Client: How does the starting design sit on its target, a DUF952 domain-containing protein from Alphaproteobacteria?

Target: MGSLWRDVATQREGSQSLCNAHRGDAKESSRAMLPPDRLTRAIPHGKTMAMILIYKLFRAAEYDALVAAGETAGAPVDLADGYVHFSTGDQVAVTAAKHFAGVGGLKLLAIDADALGDDLKWEVSRGGALFPHLYRKLRVADVVWVRDLPLQDGQHQFDGVTL

Starting minibinder: MKKSLKKTIVIIFKIKDFEFVFRFENKEEFKKRLEKFAYRLLNNPENFGEYFGPEEIDEMLDEFERRFEEALKKKLQ

Consultant: The binder's second strand pairs with the target's backbone at Val146 through Glu19. Nearby, binder Phe18 and Phe20 rest against target Trp145, and binder Asp17 forms a salt bridge with target Arg147. The binder's helices meet target Leu4, Trp5 and Val8, while a loop covers target Met51. All structures and outcomes here are computed, with no experiment behind them.

Client: What happens with p.Arg23Tyr, p.Phe30Ile and p.Asp58Gln in the binder?

Consultant: The modelled interaction gets weaker. Arg23, on the second strand, hydrogen-bonds to the backbone of target Val67 and Ala68; tyrosine bonds to Ala69 instead. Ile30 loses phenylalanine's contact with target Leu4, and Gln58 reaches target Thr40 in a different pose. The starting design stays.

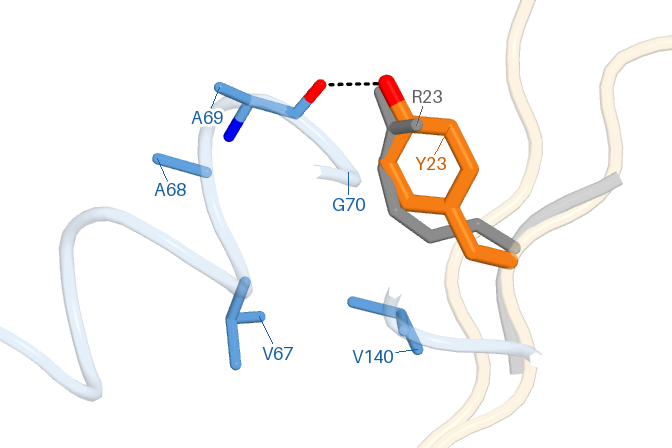
p.Arg23Tyr near target Val67, Ala68 and Ala69, with the old side chain gray, the new orange and target residues blue. Dashes in these pictures mark polar contacts in a single prediction; a bond that most other predictions lack is treated as absent in the text.

Client: And the mutant with p.Phe20Leu, p.Asp58Ser and p.Asp62Thr?

Consultant: It has a much weaker modelled interaction. Leu20 still meets target Trp145, but Thr62, in the second helix, loses aspartate's hydrogen bond to target Trp5, and Ser58 makes no lasting contact. The salt bridge to target Arg147 also goes.

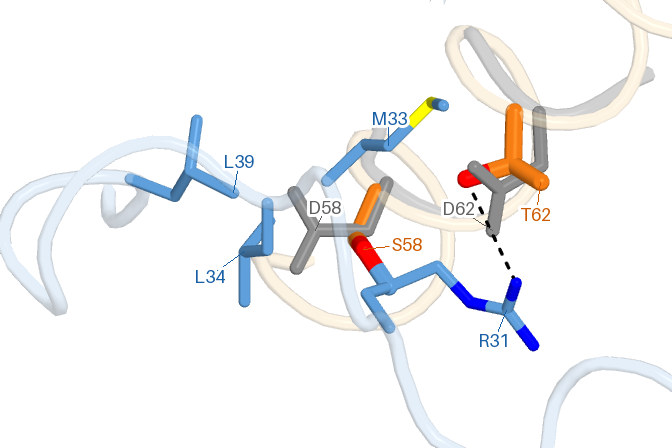
p.Asp58Ser and p.Asp62Thr with target Arg31, Met33, Leu34 and Leu39.

Client: What about p.Asp17Glu, p.Phe20Leu and p.Leu42Asn?

Consultant: Predicted binding weakens sharply, and the binder sits differently. Glu17 keeps the charge but loses the salt bridge to target Arg147. Leu20 leaves target Trp145, and polar Asn42, in the first helix, gives up leucine's contact with target Arg12.

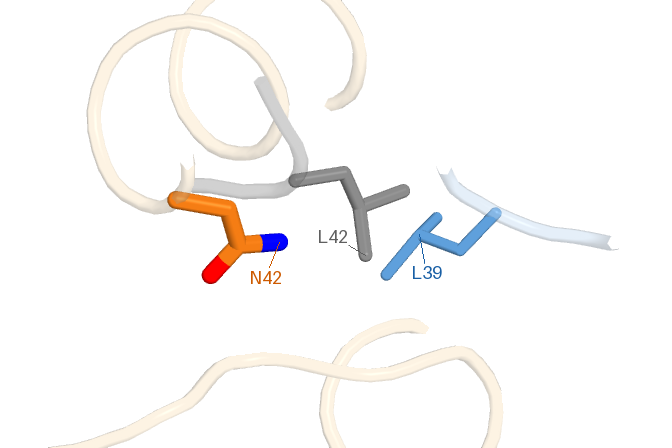
p.Leu42Asn beside target Leu39.

Client: How do p.Asp17Ala, p.Arg40Tyr and p.Leu42Val fare?

Consultant: The modelled interaction is far weaker. Tyr40 settles against target Met51 and Trp145, gaining on arginine's glancing contacts, but in another pose. Ala17 cannot form a salt bridge, and Val42 is away from target Arg12.

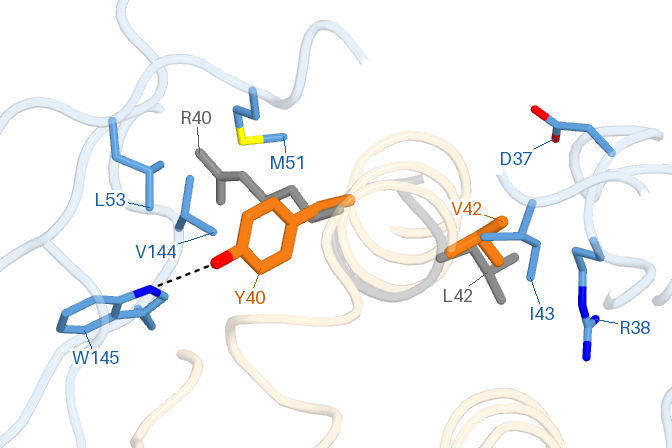
p.Arg40Tyr and p.Leu42Val with target Ile43, Met51, Leu53 and Trp145.

Client: Suppose the binder gets p.Glu19Leu, p.Ala38Tyr and p.Pro54Trp?

Consultant: That weakens the modelled interaction, so the starting design remains the best design so far. Leu19 keeps the strand pairing but cannot hydrogen-bond to target Tyr63. The new helix aromatics find contacts their predecessors lack, Tyr38 with target Leu39 and Trp54 around target Pro35, but the bridge to target Arg147 disappears.

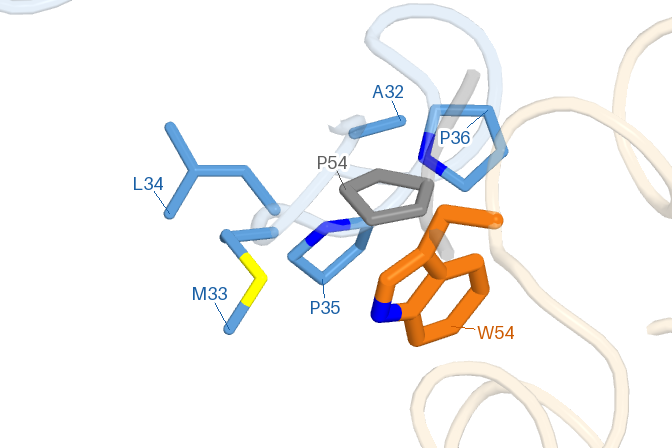
p.Pro54Trp with target Ala32, Leu34, Pro35 and Pro36.

Client: What do p.Asp17Gly, p.Asp58Val and p.Asp62His do?

Consultant: The modelled interaction gets stronger, and this mutant becomes the best design so far. Gly17 gives up the salt bridge, and neither Val58 nor His62 holds target Trp5. However, binder Lys16 gains a backbone hydrogen bond to target Arg147, and binder Tyr51 gains a bond to target Thr162. Glycine may let the loop adjust, though no substitution is isolated.

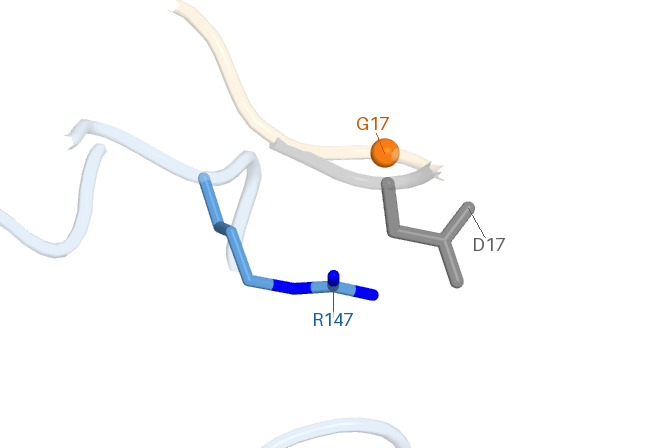
p.Asp17Gly beside target Arg147.

Client: On that design, what about p.Val10Met and p.Tyr39Phe?

Consultant: Together they make the modelled interaction weaker. Met10, on the first strand, reaches target Val67, which valine only grazes, and Phe39 gains contact with target Cys19. Losing the newly gained bond to target Thr162 may offset this.

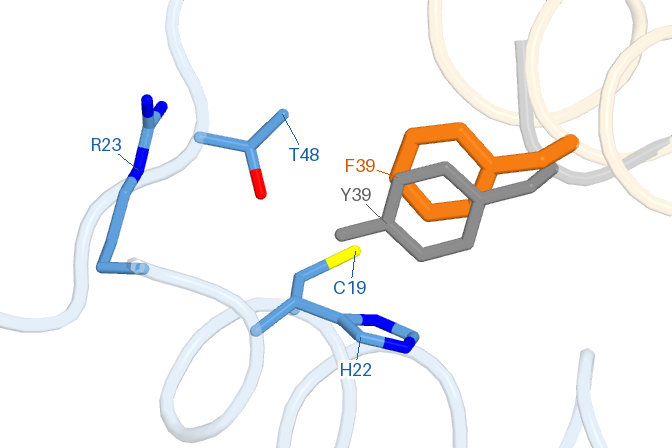
p.Tyr39Phe with target Cys19, His22, Arg23 and Thr48.

Client: And p.Lys3Met, p.Phe18Trp and p.Lys32Ser?

Consultant: Predicted binding is weaker. Binder positions 3 and 32 have no lasting target contact before or after. Trp18 keeps target Trp145 and Arg147 but loses Val161, so the larger ring seems to add nothing.

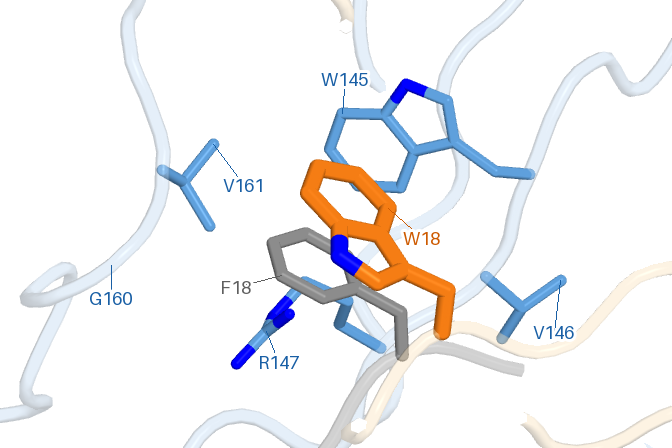
p.Phe18Trp with target Trp145, Arg147 and Val161.

Client: What comes of p.Val21Ile with p.Lys36Gln?

Consultant: The modelled interaction is essentially unchanged, and the best design so far stands. Ile21 keeps valine's hydrophobic contacts with target Val67 and Val140 and adds Tyr63. Binder Glu19 gains a salt bridge to target Lys107 but nears the like-charged Asp148, effects that may cancel. Position 36 stays clear of the target.

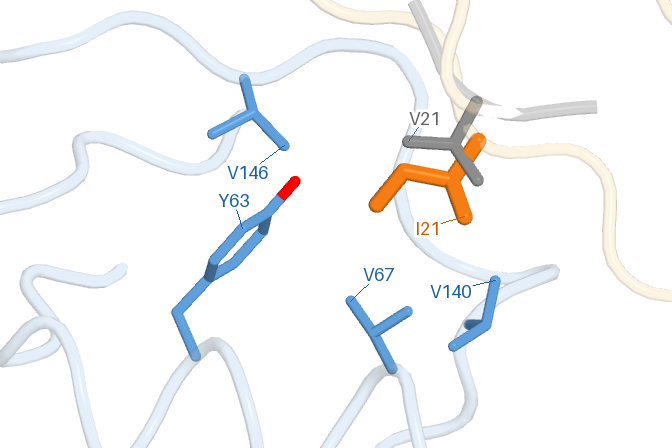
p.Val21Ile with target Tyr63, Val67 and Val140.

Client: How about p.Phe20Leu, p.Leu42Ala and p.Pro54Ala?

Consultant: Here the modelled interaction becomes much weaker. Leu20 retains target Trp145, while Ala42 brushes target Val8 and Ala54 meets Ala9, both from previously unengaged positions. Hydrogen bonds to target Arg147 and Thr162 vanish. Every mutant with Leu20 fares badly, suggesting the aromatic ring matters, although it never changes alone.

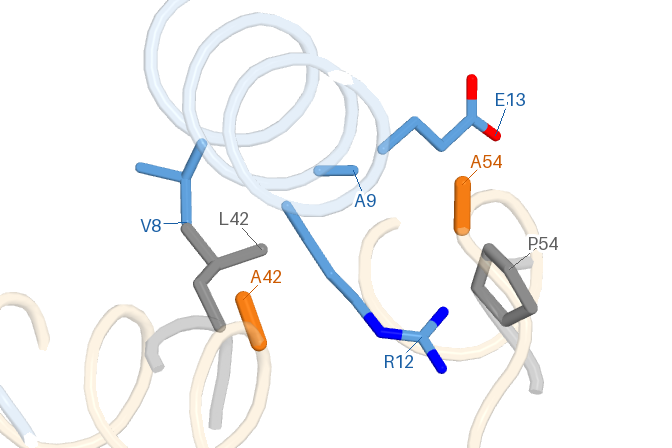
p.Leu42Ala and p.Pro54Ala with target Val8, Ala9 and Arg12.

Client: What is the result of p.Gly17Val, p.Phe18Leu and p.Glu50Leu?

Consultant: A far weaker modelled interaction. The pose changes, and binder positions 17 and 18 leave the target strand around Arg147. Leu50 also lacks glutamate's hydrogen bond to target Thr162. Branched valine may restrict a loop that glycine leaves flexible.

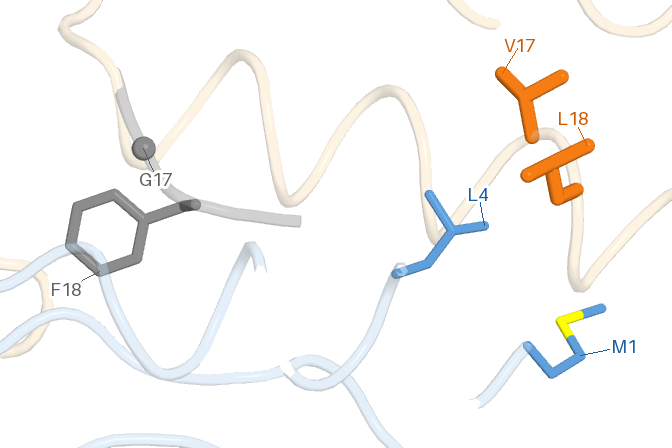
p.Phe18Leu and p.Gly17Val with target Met1 and Leu4.

Client: And p.Thr8Ile, p.Ile12Arg and p.Phe18Leu?

Consultant: The modelled interaction strengthens, making this the best design so far. Where isoleucine has no lasting contact, Arg12 reaches from the first strand to form a salt bridge with target Asp64 and lie against Val67, a plausible source of the gain. Leu18 keeps target Trp145 and Arg147, so leucine can serve here. Position 8 remains unengaged. Binder Asn47 gains a backbone bond to target Trp145, although some bonds elsewhere go.

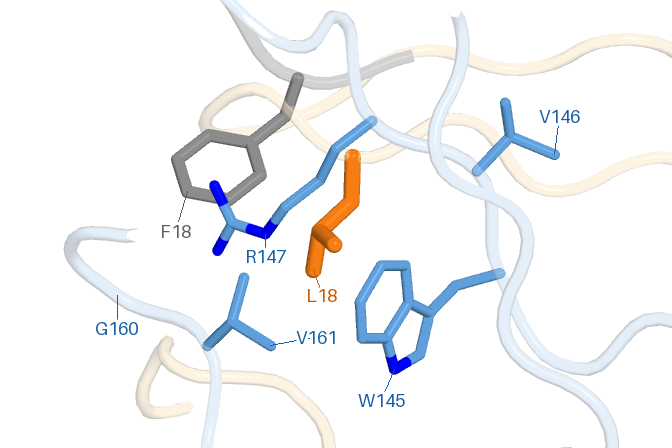
p.Phe18Leu with target Trp145, Arg147 and Val161.

Client: From there, what do p.Glu19Lys, p.Glu46Lys and p.Leu61Tyr give?

Consultant: The modelled interaction is much weaker, with no reliable placement of the binder, so the new contacts are unknown. Beforehand, Glu19 bonds to target Tyr63 and Val146, Glu46 skims target Ala50, and Leu61 rests on target Trp5. Reversing the charge near target Lys107 could hurt, but that is conjecture.

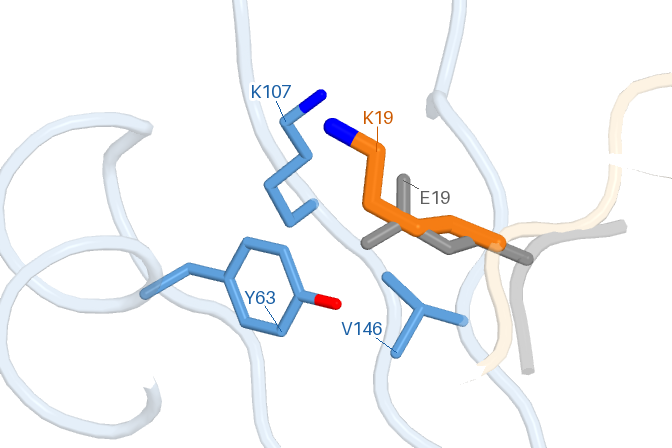
p.Glu19Lys laid onto the earlier pose, with target Tyr63, Lys107 and Val146.

Client: What about p.Arg23Tyr paired with p.Tyr39Val?

Consultant: The pair weakens predicted binding. Tyr23 trades the backbone bonds to target Val67 and Ala68 for Gly70, and Val39 loses a faint contact with target Thr48. Both Tyr23 mutants suggest that arginine better suits the exposed carbonyls at this target helix's end.

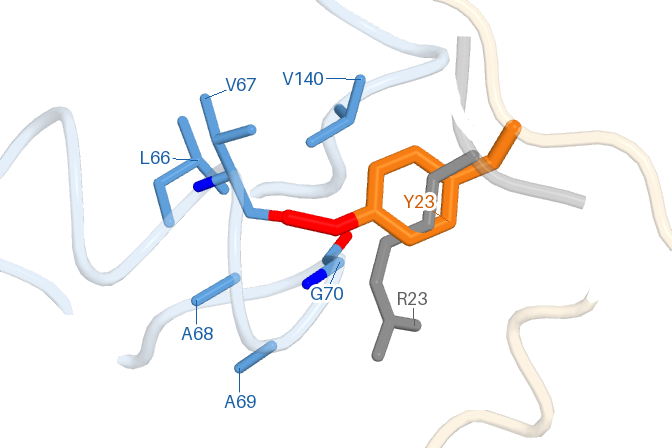
p.Arg23Tyr with target Val67, Ala68, Gly70 and Val140.

Client: How does p.Leu42Met with p.Asn44Gln turn out?

Consultant: Weaker, as modelled. Met42 touches target Val8, just as leucine does. In the loop, Gln44 swaps contact with target Met51 for a bond to the backbone of Met49. Binder Asn47 and Phe48 lose contact with target Leu53 and Met51 respectively, which may explain the decline.

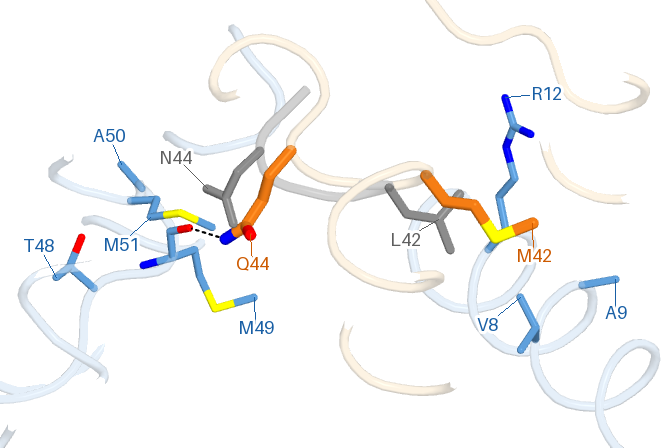
p.Asn44Gln and p.Leu42Met with target Val8, Met49 and Met51.

Client: And p.Asn44Tyr with p.His62Met?

Consultant: The modelled interaction gets stronger, and both substitutions are kept. Tyr44 leaves target Met51, lays its ring against Met49 and Ala50, and hydrogen-bonds to Glu13. Binder Lys36 and Tyr39 also gather around target Met49. Met62, like histidine, only grazes target Trp5, so tyrosine is the likelier contributor.

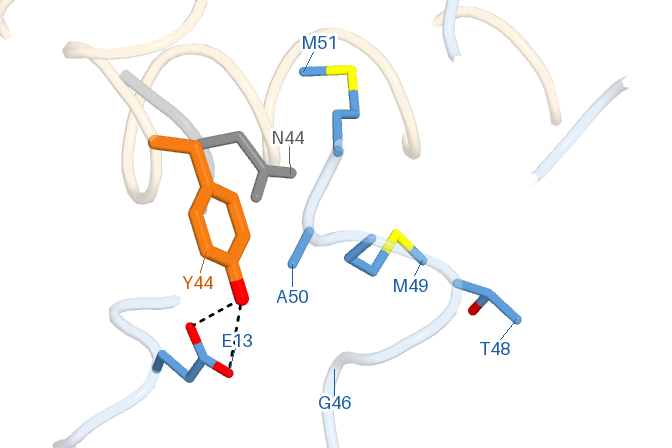
p.Asn44Tyr with target Glu13, Met49, Ala50 and Met51.

Client: Which design is best overall?

Consultant: That last mutant, with a confidently predicted interface and a much stronger modelled interaction than the start. It carries p.Thr8Ile, p.Ile12Arg, p.Asp17Gly, p.Phe18Leu, p.Asn44Tyr, p.Asp58Val and p.Asp62Met.

Final sequence: MKKSLKKIIVIRFKIKGLEFVFRFENKEEFKKRLEKFAYRLLNYPENFGEYFGPEEIVEMLMEFERRFEEALKKKLQ

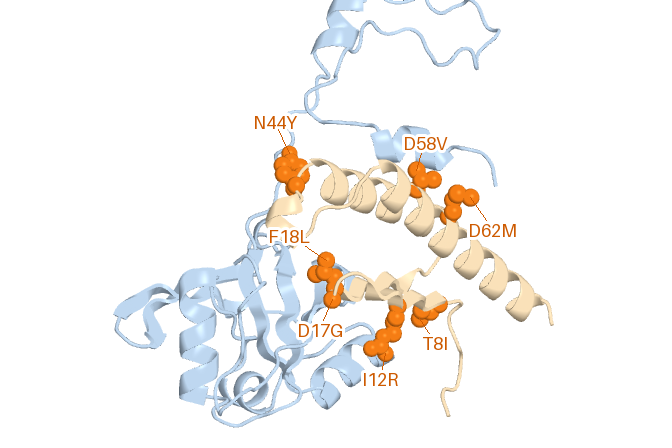
The final complex, target pale blue and binder pale orange, with side chains that differ from the start as orange spheres.

Client: So what does this target want from a binder?

Consultant: The predictions favor a strand paired with target Val146, with binder Glu19 bonding to target Tyr63. They favor hydrophobic neighbours: leucine or phenylalanine at 18 and phenylalanine at 20 against target Trp145, and valine or isoleucine at 21 against target Val67 and Val140. Arginines suit binder positions 12 and 23, facing target Asp64 and the backbone of Val67 and Ala68.

Around target Met49 and Met51, the favored design uses Tyr44, Asn47 and Phe48, with Arg40 bridging to target Asp112. Its Leu34 and Leu61 cover target Trp5, and Glu65 bonds to it.

The predictions lean toward glycine at binder position 17, and against replacing Glu19, Phe20, Arg23 or Leu42 or adding aromatic bulk merely to gain contacts. Since substitutions always come in groups, each single-position preference remains an inference.